The target is YtxJ, a bacillithiol system redox-active protein from Bacteroidota: MNTTPLEKQDQLEEIKSAQGYSVIFKHNTTCPISKNRRANFEKNVELLPQGTAIYFLDLLSYREISDAIATSFDVKHESPQLLLIKDGACTFHQSLYDISAEDTAGAIRSN

The starting binder is a nanobody, numbered sequentially along its chain: EVQLVESGGGLVQAGGSLRLSCVASGITVSTAPLAWYRQPPGNERDWVATIARGEIYYADSVKGRFTVSRDNAKNTLYLQMNSLEPEDTATYYCWDIKRDIWGQGTLVTVSS

In silico complex, binder last:
């Protein structure tokens, strides 16, 4: 499962127009809680269907993109936060200790 | 609205002590995951300590010298800093982890 840093506005436009599911994981890369949540998610990323695009956003470096995500998908910003995007809309999101690859996979399957 | 206001910074000699305060409104300090960060002059913000789920974690560089505590009645988070070194010179910030909201910071200068 390949992961991509989300560092450019053009990548957000690709996510909005993608036919498949995209996961956006936003976090403060220096925060031990966020590091732990990312590591747990990555450890279980195989639970997601093949072809799911996965993006990681560094909140300290790319706040403007994080703001654009909140407005584009109408989801209140939290940290860390996972958003599941399909057909230009957020269909599922979780924050902090709730973030789970298993729950994300379930959200994809139950569409 | 969540607001975090740091205070207690100042000039202190090496080996000295300071206690920083972070007064919160809009959240309950006793339950919110909170952190202390510091930004040395000309550098990026560095993690100092986190309090969450009844546990407290410290960066290696401050462990044994800094202590986090709370006063729930005052809705305040504290950072007790002992055995201060010139390398501890920085602006210190309180951070609400989940809401990603920062205070404005309080400057600590440690002279040799």
């Amino acid at each position: 499962m390949n992961t991509t840093p989300l560092e450019k506005q053009d990548q957000l436009e690709e996510i909005k127009s993608a036919q498949g599911y995209s996961v956006i994981f936003k976090h403060n890369t220096t925060c031990p809680i966020s590091k732990n949540r990312r590591a747990n998610f990555e450890k279980n990323v195989e639970l997601l269907p093949q072809g799911t695009a996965i993006y990681f956003l560094d909140l300290l470096s790319y706040r403007e993109i994080s703001d654009a995500i909140a407005t584009s998908f109408d989801v209140k910003h939290e940290s860390p936060q996972l958003l599941l995007i399909k057909d230009g809309a957020c269909t599922f999101h979780q924050s902090l200790y709730d973030i789970s690859a298993e729950d994300t996979a379930g959200a994809i399957r139950s569409n | 609205e969540v607001q975090l206001v740091e205070s207690g910074g100042g000039l202190v000699q090496a080996g000295g002590s300071l206690r920083l305060s972070c007064v919160a409104s809009g959240i309950t300090v006793s339950t919110a995951p909170l952190a202390w960060y510091r930004q040395p002059p000309g550098n990026e913000r560095d993690w100092v300590a986190t309090i969450a789920r009844g546990e407290i974690y410290y960066a290696d560089s401050v462990k044994g010298r800094f202590t986090v505590s709370r006063d729930n009645a005052k809705n305040t988070l504290y950072l007790q800093m002992n055995s201060l070194e010139p390398e501890d010179t920085a602006t210190y910030y309180c951070w609400d982890i989940k809401r990603d909201i920062w205070g404005q910071g309080t400057l600590v200068t440690v002279s040799s």

The site combines the target's Asn28 to Ser34 stretch, its Lys76 to Ser79 loop, helical Arg63, and Ser95 to Tyr97. The binder meets it with framework residues Tyr37 and Trp47, CDR2 residues Thr50 and Arg53, and CDR3 residues Trp95, Ile97, Lys98 and Asp100. All structures and binding effects here are computed, with none measured in a laboratory. Each step alters the best binder so far, called the parent sequence.

With Ile97Tyr in CDR3, the binder is predicted to end up binding much worse. Isoleucine rests against target Cys31, and its backbone hydrogen-bonds to target Ser79. The variant has no reliable placement on the target, perhaps because the larger ring does not fit.

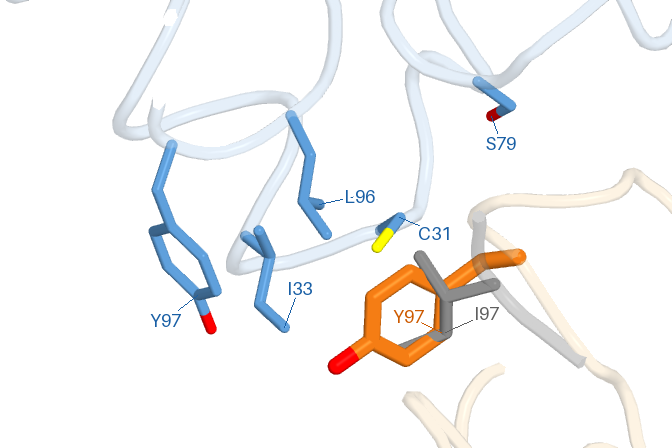
Ile97Tyr is overlaid on the parent's pose, with the old side chain gray, the new one orange, and target residues, including Cys31 and Ser79, blue. These views use one predicted model apiece and draw its polar contacts as dashes; the discussion ignores those that don't recur across predictions.

For predicted binding, Thr50Asp in CDR2 is strongly detrimental. Threonine touches target Ile33, whereas the aspartate variant finds no dependable pose. A charge beside a hydrophobic side chain may be costly in this parent.

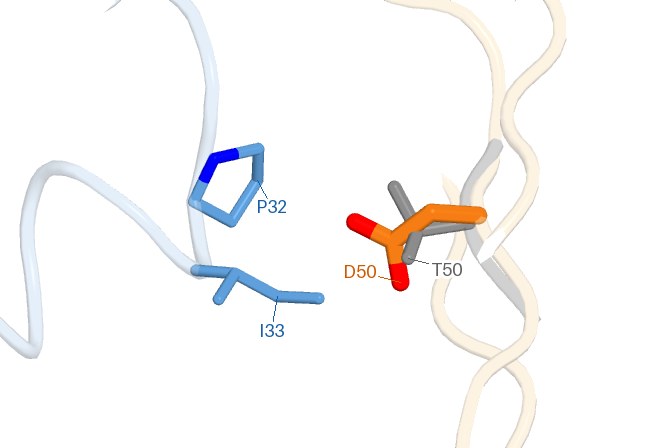
Thr50Asp is overlaid on the parent's pose near target Pro32 and Ile33.

Introduced together, Arg53Glu, Trp95Tyr and Lys98His produce a large predicted loss in binding. Glu53 still touches target Tyr97, and His98 adds a hydrogen bond to target Ser95. Tyr95 hydrogen-bonds to target Asn28 but gives up tryptophan's packing against Asn28 and Cys31. Binder Arg99 gains a salt bridge to target Glu78, while Ile97 loses its backbone bond. The new polar contacts apparently fail to compensate.

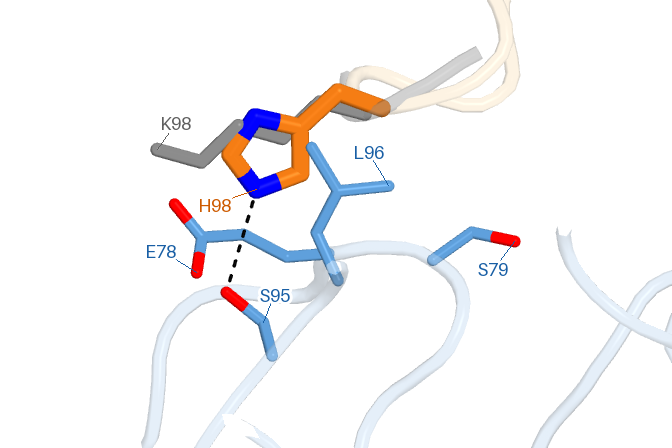
Lys98His is shown with target Glu78, Ser79, Ser95 and Leu96.

After Leu34Met, Tyr57Asp and Ile97Phe, modelled binding moves downward. Binder positions 34 (CDR1) and 57 (CDR2) make no lasting target contact before or after. Phe97 reaches target Cys31, Ile33 and Leu96 but lacks the backbone bond to Ser79. That trade may be unfavorable, though the other substitutions could also contribute.

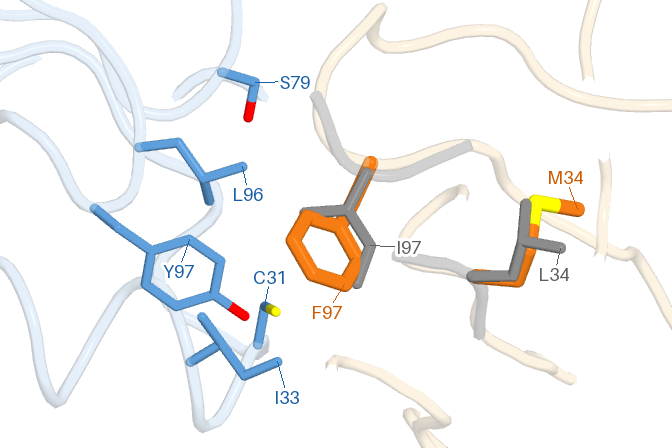
Ile97Phe and Leu34Met are shown with target Cys31, Ile33 and Leu96.

As for Ala52Ile, Lys98Arg and Asp100His, the binder is expected to bind far worse. No clear pose emerges. In the parent, Ala52 only grazes the target, while Asp100 forms a salt bridge with target Arg63 and a hydrogen bond with His77. Removing that negative charge is one plausible cause among the three changes.

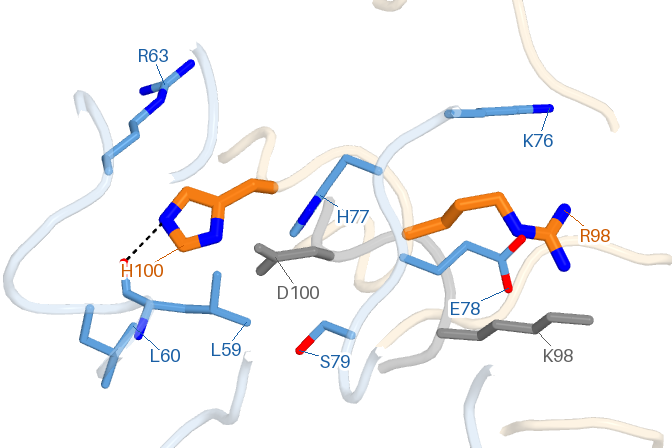
Asp100His and Lys98Arg are shown with target Arg63, His77 and Glu78.

Thr50Tyr is beneficial for predicted binding. Where threonine touches only target Ile33, tyrosine also covers Pro32, and aromatic rings pack well against proline. This seems to outweigh binder Ile97 losing its contacts with target Cys31 and Ser79. Tyr50 enters the parent sequence.

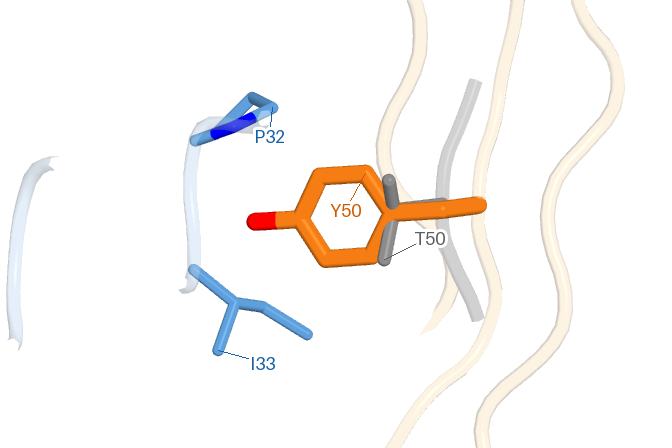
Thr50Tyr is shown with target Pro32 and Ile33.

Introduced into the new parent, Lys98Leu produces a predicted gain in binding and is kept. Both residues lie against target Glu78 and Leu96 and form a backbone-to-backbone hydrogen bond with Ser79. Lysine makes no salt bridge here, so leucine may supply similar packing without the cost of partly burying a charge.

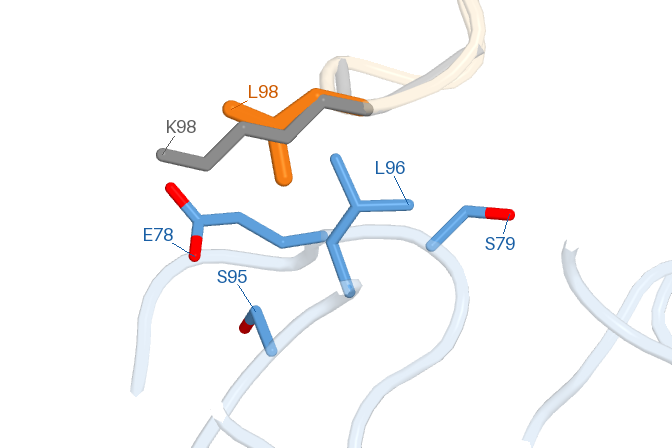
Lys98Leu is shown with target Glu78, Ser79 and Leu96.

Per the model, binding after Tyr50Ile, Leu98Tyr and Asp100Gln moves sharply downward. These replace both recently adopted side chains and remove the charge that pairs with target Arg63. The variant cannot be placed with confidence, and the loss cannot be assigned to one substitution.

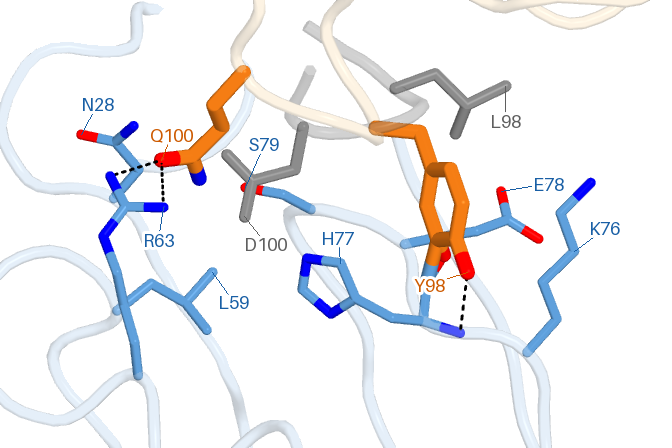
Leu98Tyr and Asp100Gln are shown with target Arg63, His77 and Glu78.

With Leu98Ile, the binder ends up with weaker predicted binding. Packing against target Glu78 and Leu96 persists, as does the backbone bond to Ser79, so the contacts do not explain the difference. Isoleucine branches closer to the backbone and may fit less comfortably.

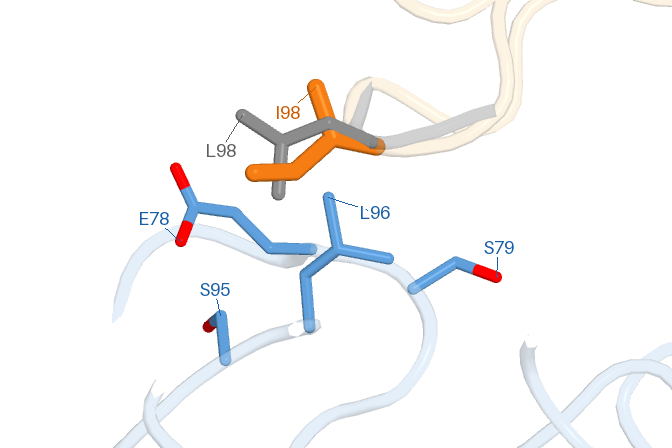
Leu98Ile is shown with target Glu78, Ser79 and Leu96.

For modelled binding, Trp95Ser is highly detrimental. The broad indole ring lies against target Asn28 and Cys31, while serine makes no steady contact. Binder Tyr37 also loses its hydrogen bond to target Thr30. New contacts from binder Pro33 to target Leu96, and from binder Ala52 to target Tyr97, apparently cannot make up for this.

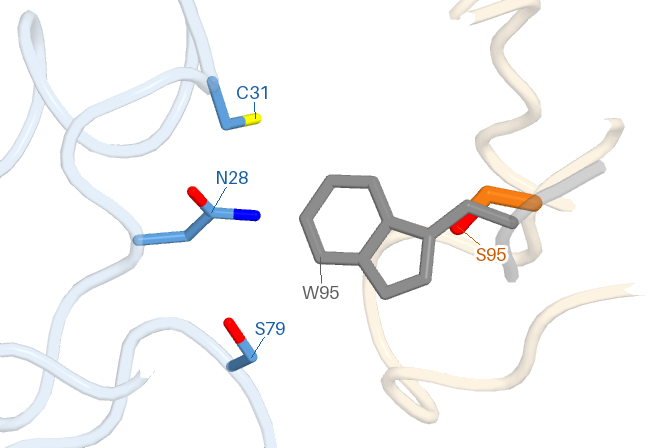
Trp95Ser is shown with target Asn28, Cys31 and Ser79.

Arg53Val produces a large drop in predicted binding. Arginine's long side chain lies against target Tyr97, and valine, probably too short, loses that contact. Binder Ile97 regains its packing on target Cys31, but this does not rescue the variant.

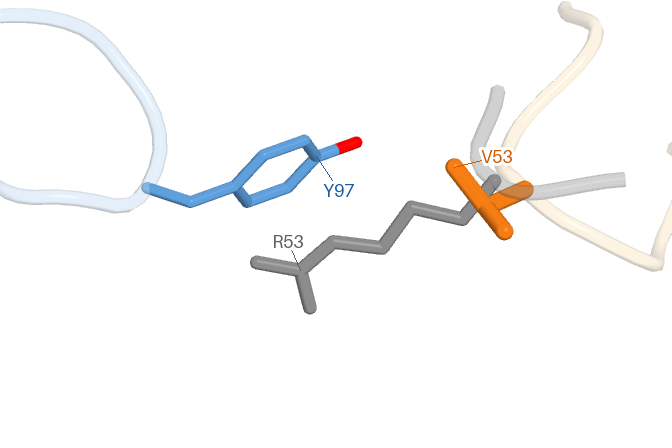
Arg53Val is shown with target Tyr97.

After Tyr50Met, Ile97Thr and Asp100Leu, computed binding falls steeply, and no trustworthy pose remains. Ile97 only brushes the target in this parent. Losing the ring over target Pro32 and the salt bridge to Arg63 may matter more, though the effects are not separated.

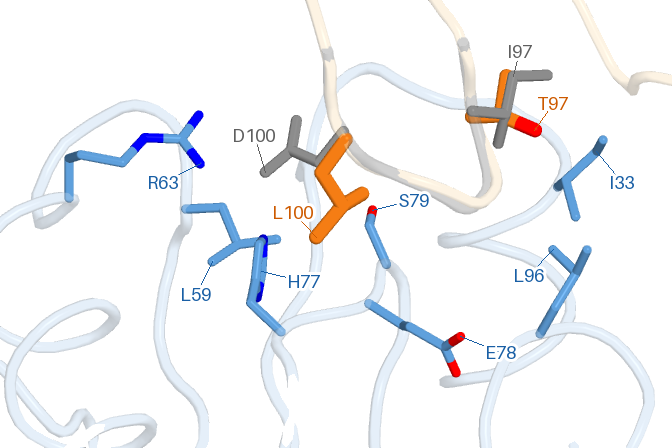
Asp100Leu and Ile97Thr are overlaid on the parent's pose near target Ile33, Arg63 and His77.

As for Trp95Thr, the binder is predicted to bind much worse. Like serine, threonine loses the packing against target Asn28 and Cys31, and the same contacts appear at binder Pro33 and Ala52. This time Tyr37 keeps its hydrogen bonds, which points to the missing ring as the shared problem.

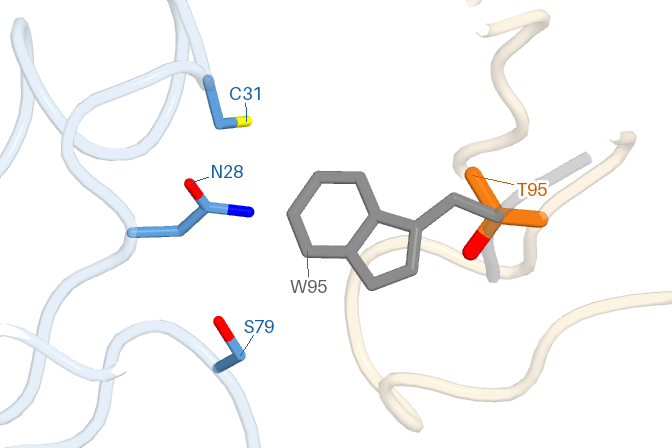
Trp95Thr is shown with target Asn28, Cys31 and Ser79.

For predicted binding, the combination of Tyr50Asp, Tyr57Phe and Arg99Lys is beneficial, and all three are carried forward. Asp50 touches target Ile33 but no longer covers Pro32, and position 57 still makes no steady contact. Arg99 only skims target His77, while Lys99 sits near the like charge of target Lys76. Binder Pro33 gains packing against target Leu96, but the contacts do not readily explain the improvement. Aspartate at position 50 fared very poorly in the starting sequence, so its effect probably depends on the rest of the binder.

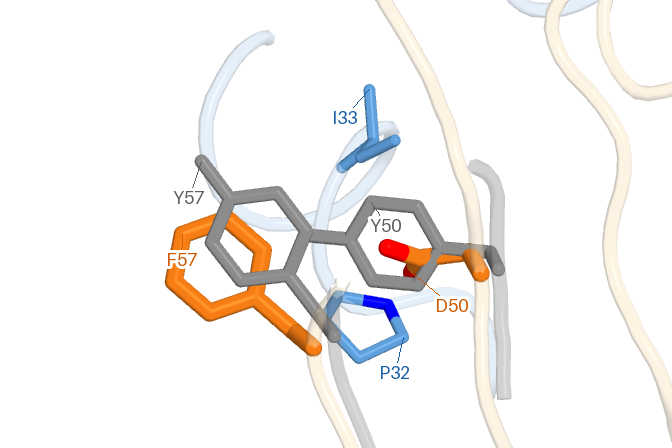
Tyr50Asp and Tyr57Phe are shown with target Pro32 and Ile33.

Introduced into this parent, Arg53Trp, Ile97Thr and Asp100Tyr produce a large predicted loss in binding. The original residues contact target Tyr97, Cys31 and Arg63, respectively. Altering all three anchors leaves no credible pose, and their individual shares are unknown.

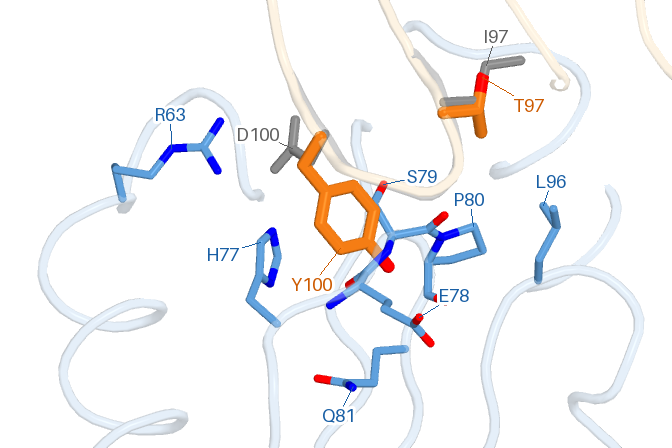
Asp100Tyr and Ile97Thr are overlaid on the parent's pose near target Arg63, His77 and Ser79.

Per the model, binding after Ile97Trp moves far downward. In this parent, isoleucine both packs against target Cys31 and holds its backbone bond to Ser79. Tryptophan, like tyrosine before it, yields no settled pose, suggesting limited room for a bulky ring.

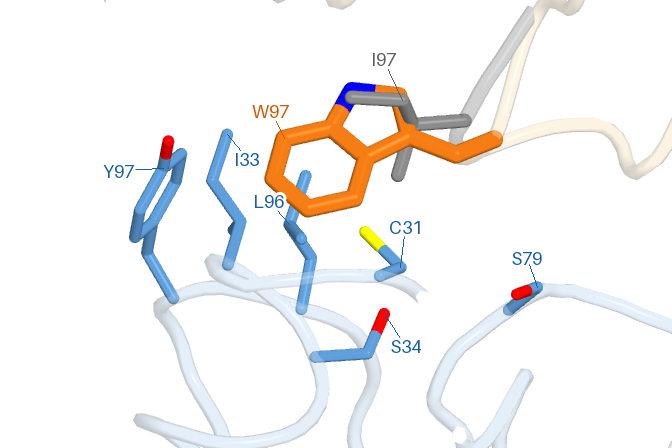
Ile97Trp is overlaid on the parent's pose near target Cys31, Ile33, Ser79 and Leu96.

With Pro33Ala, Ala52Phe and Asp100Glu, the binder is expected to end up binding far worse, and its placement is uncertain. The substitutions remove the CDR1 proline that touches target Leu96, add bulk near target Ile33 and Tyr97, and lengthen the acid facing target Arg63. Preserving that charge is not enough in this combination.

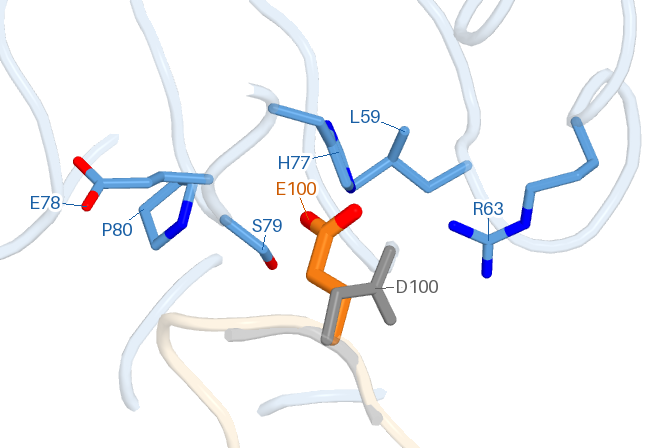
Asp100Glu is overlaid on the parent's pose near target Arg63, His77 and Ser79.

The best design differs from the start by Thr50Asp, Tyr57Phe, Lys98Leu and Arg99Lys, and has much better predicted binding and a confidently modelled interface: EVQLVESGGGLVQAGGSLRLSCVASGITVSTAPLAWYRQPPGNERDWVADIARGEIFYADSVKGRFTVSRDNAKNTLYLQMNSLEPEDTATYYCWDILKDIWGQGTLVTVSS

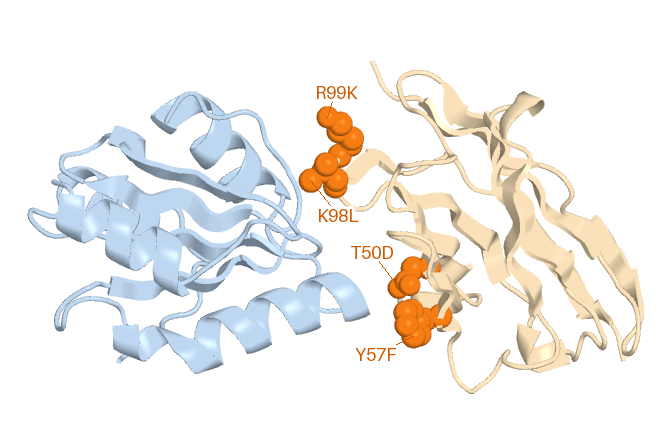
The whole complex shows the target in pale blue and the binder in pale orange, with side chains that differ from the start as orange spheres.

The predictions favor a binder whose CDR3 fits closely between target Cys31 and the loop around Ser79. They favor the large ring of Trp95 against target Asn28 and Cys31, a compact hydrophobic isoleucine at position 97, and leucine at 98 against target Glu78 and Leu96, with the backbones of 97 and 98 bonded to Ser79. Asp100 pairs with target Arg63 and His77. Every variant replacing it fares far worse, although each also carries other substitutions.

Around this core, the favored design keeps the long side chain of Arg53 against target Tyr97, Pro33 against target Leu96, Trp47 against target Pro32, and Tyr37 hydrogen-bonded to target Asn28 and Thr30. Position 50 depends on context: tyrosine helps by itself, while aspartate is favored only in a binder that also has Phe57, Leu98 and Lys99. The predictions argue against small polar residues at 95, aromatic rings at 97, isoleucine in place of Leu98, and valine at 53.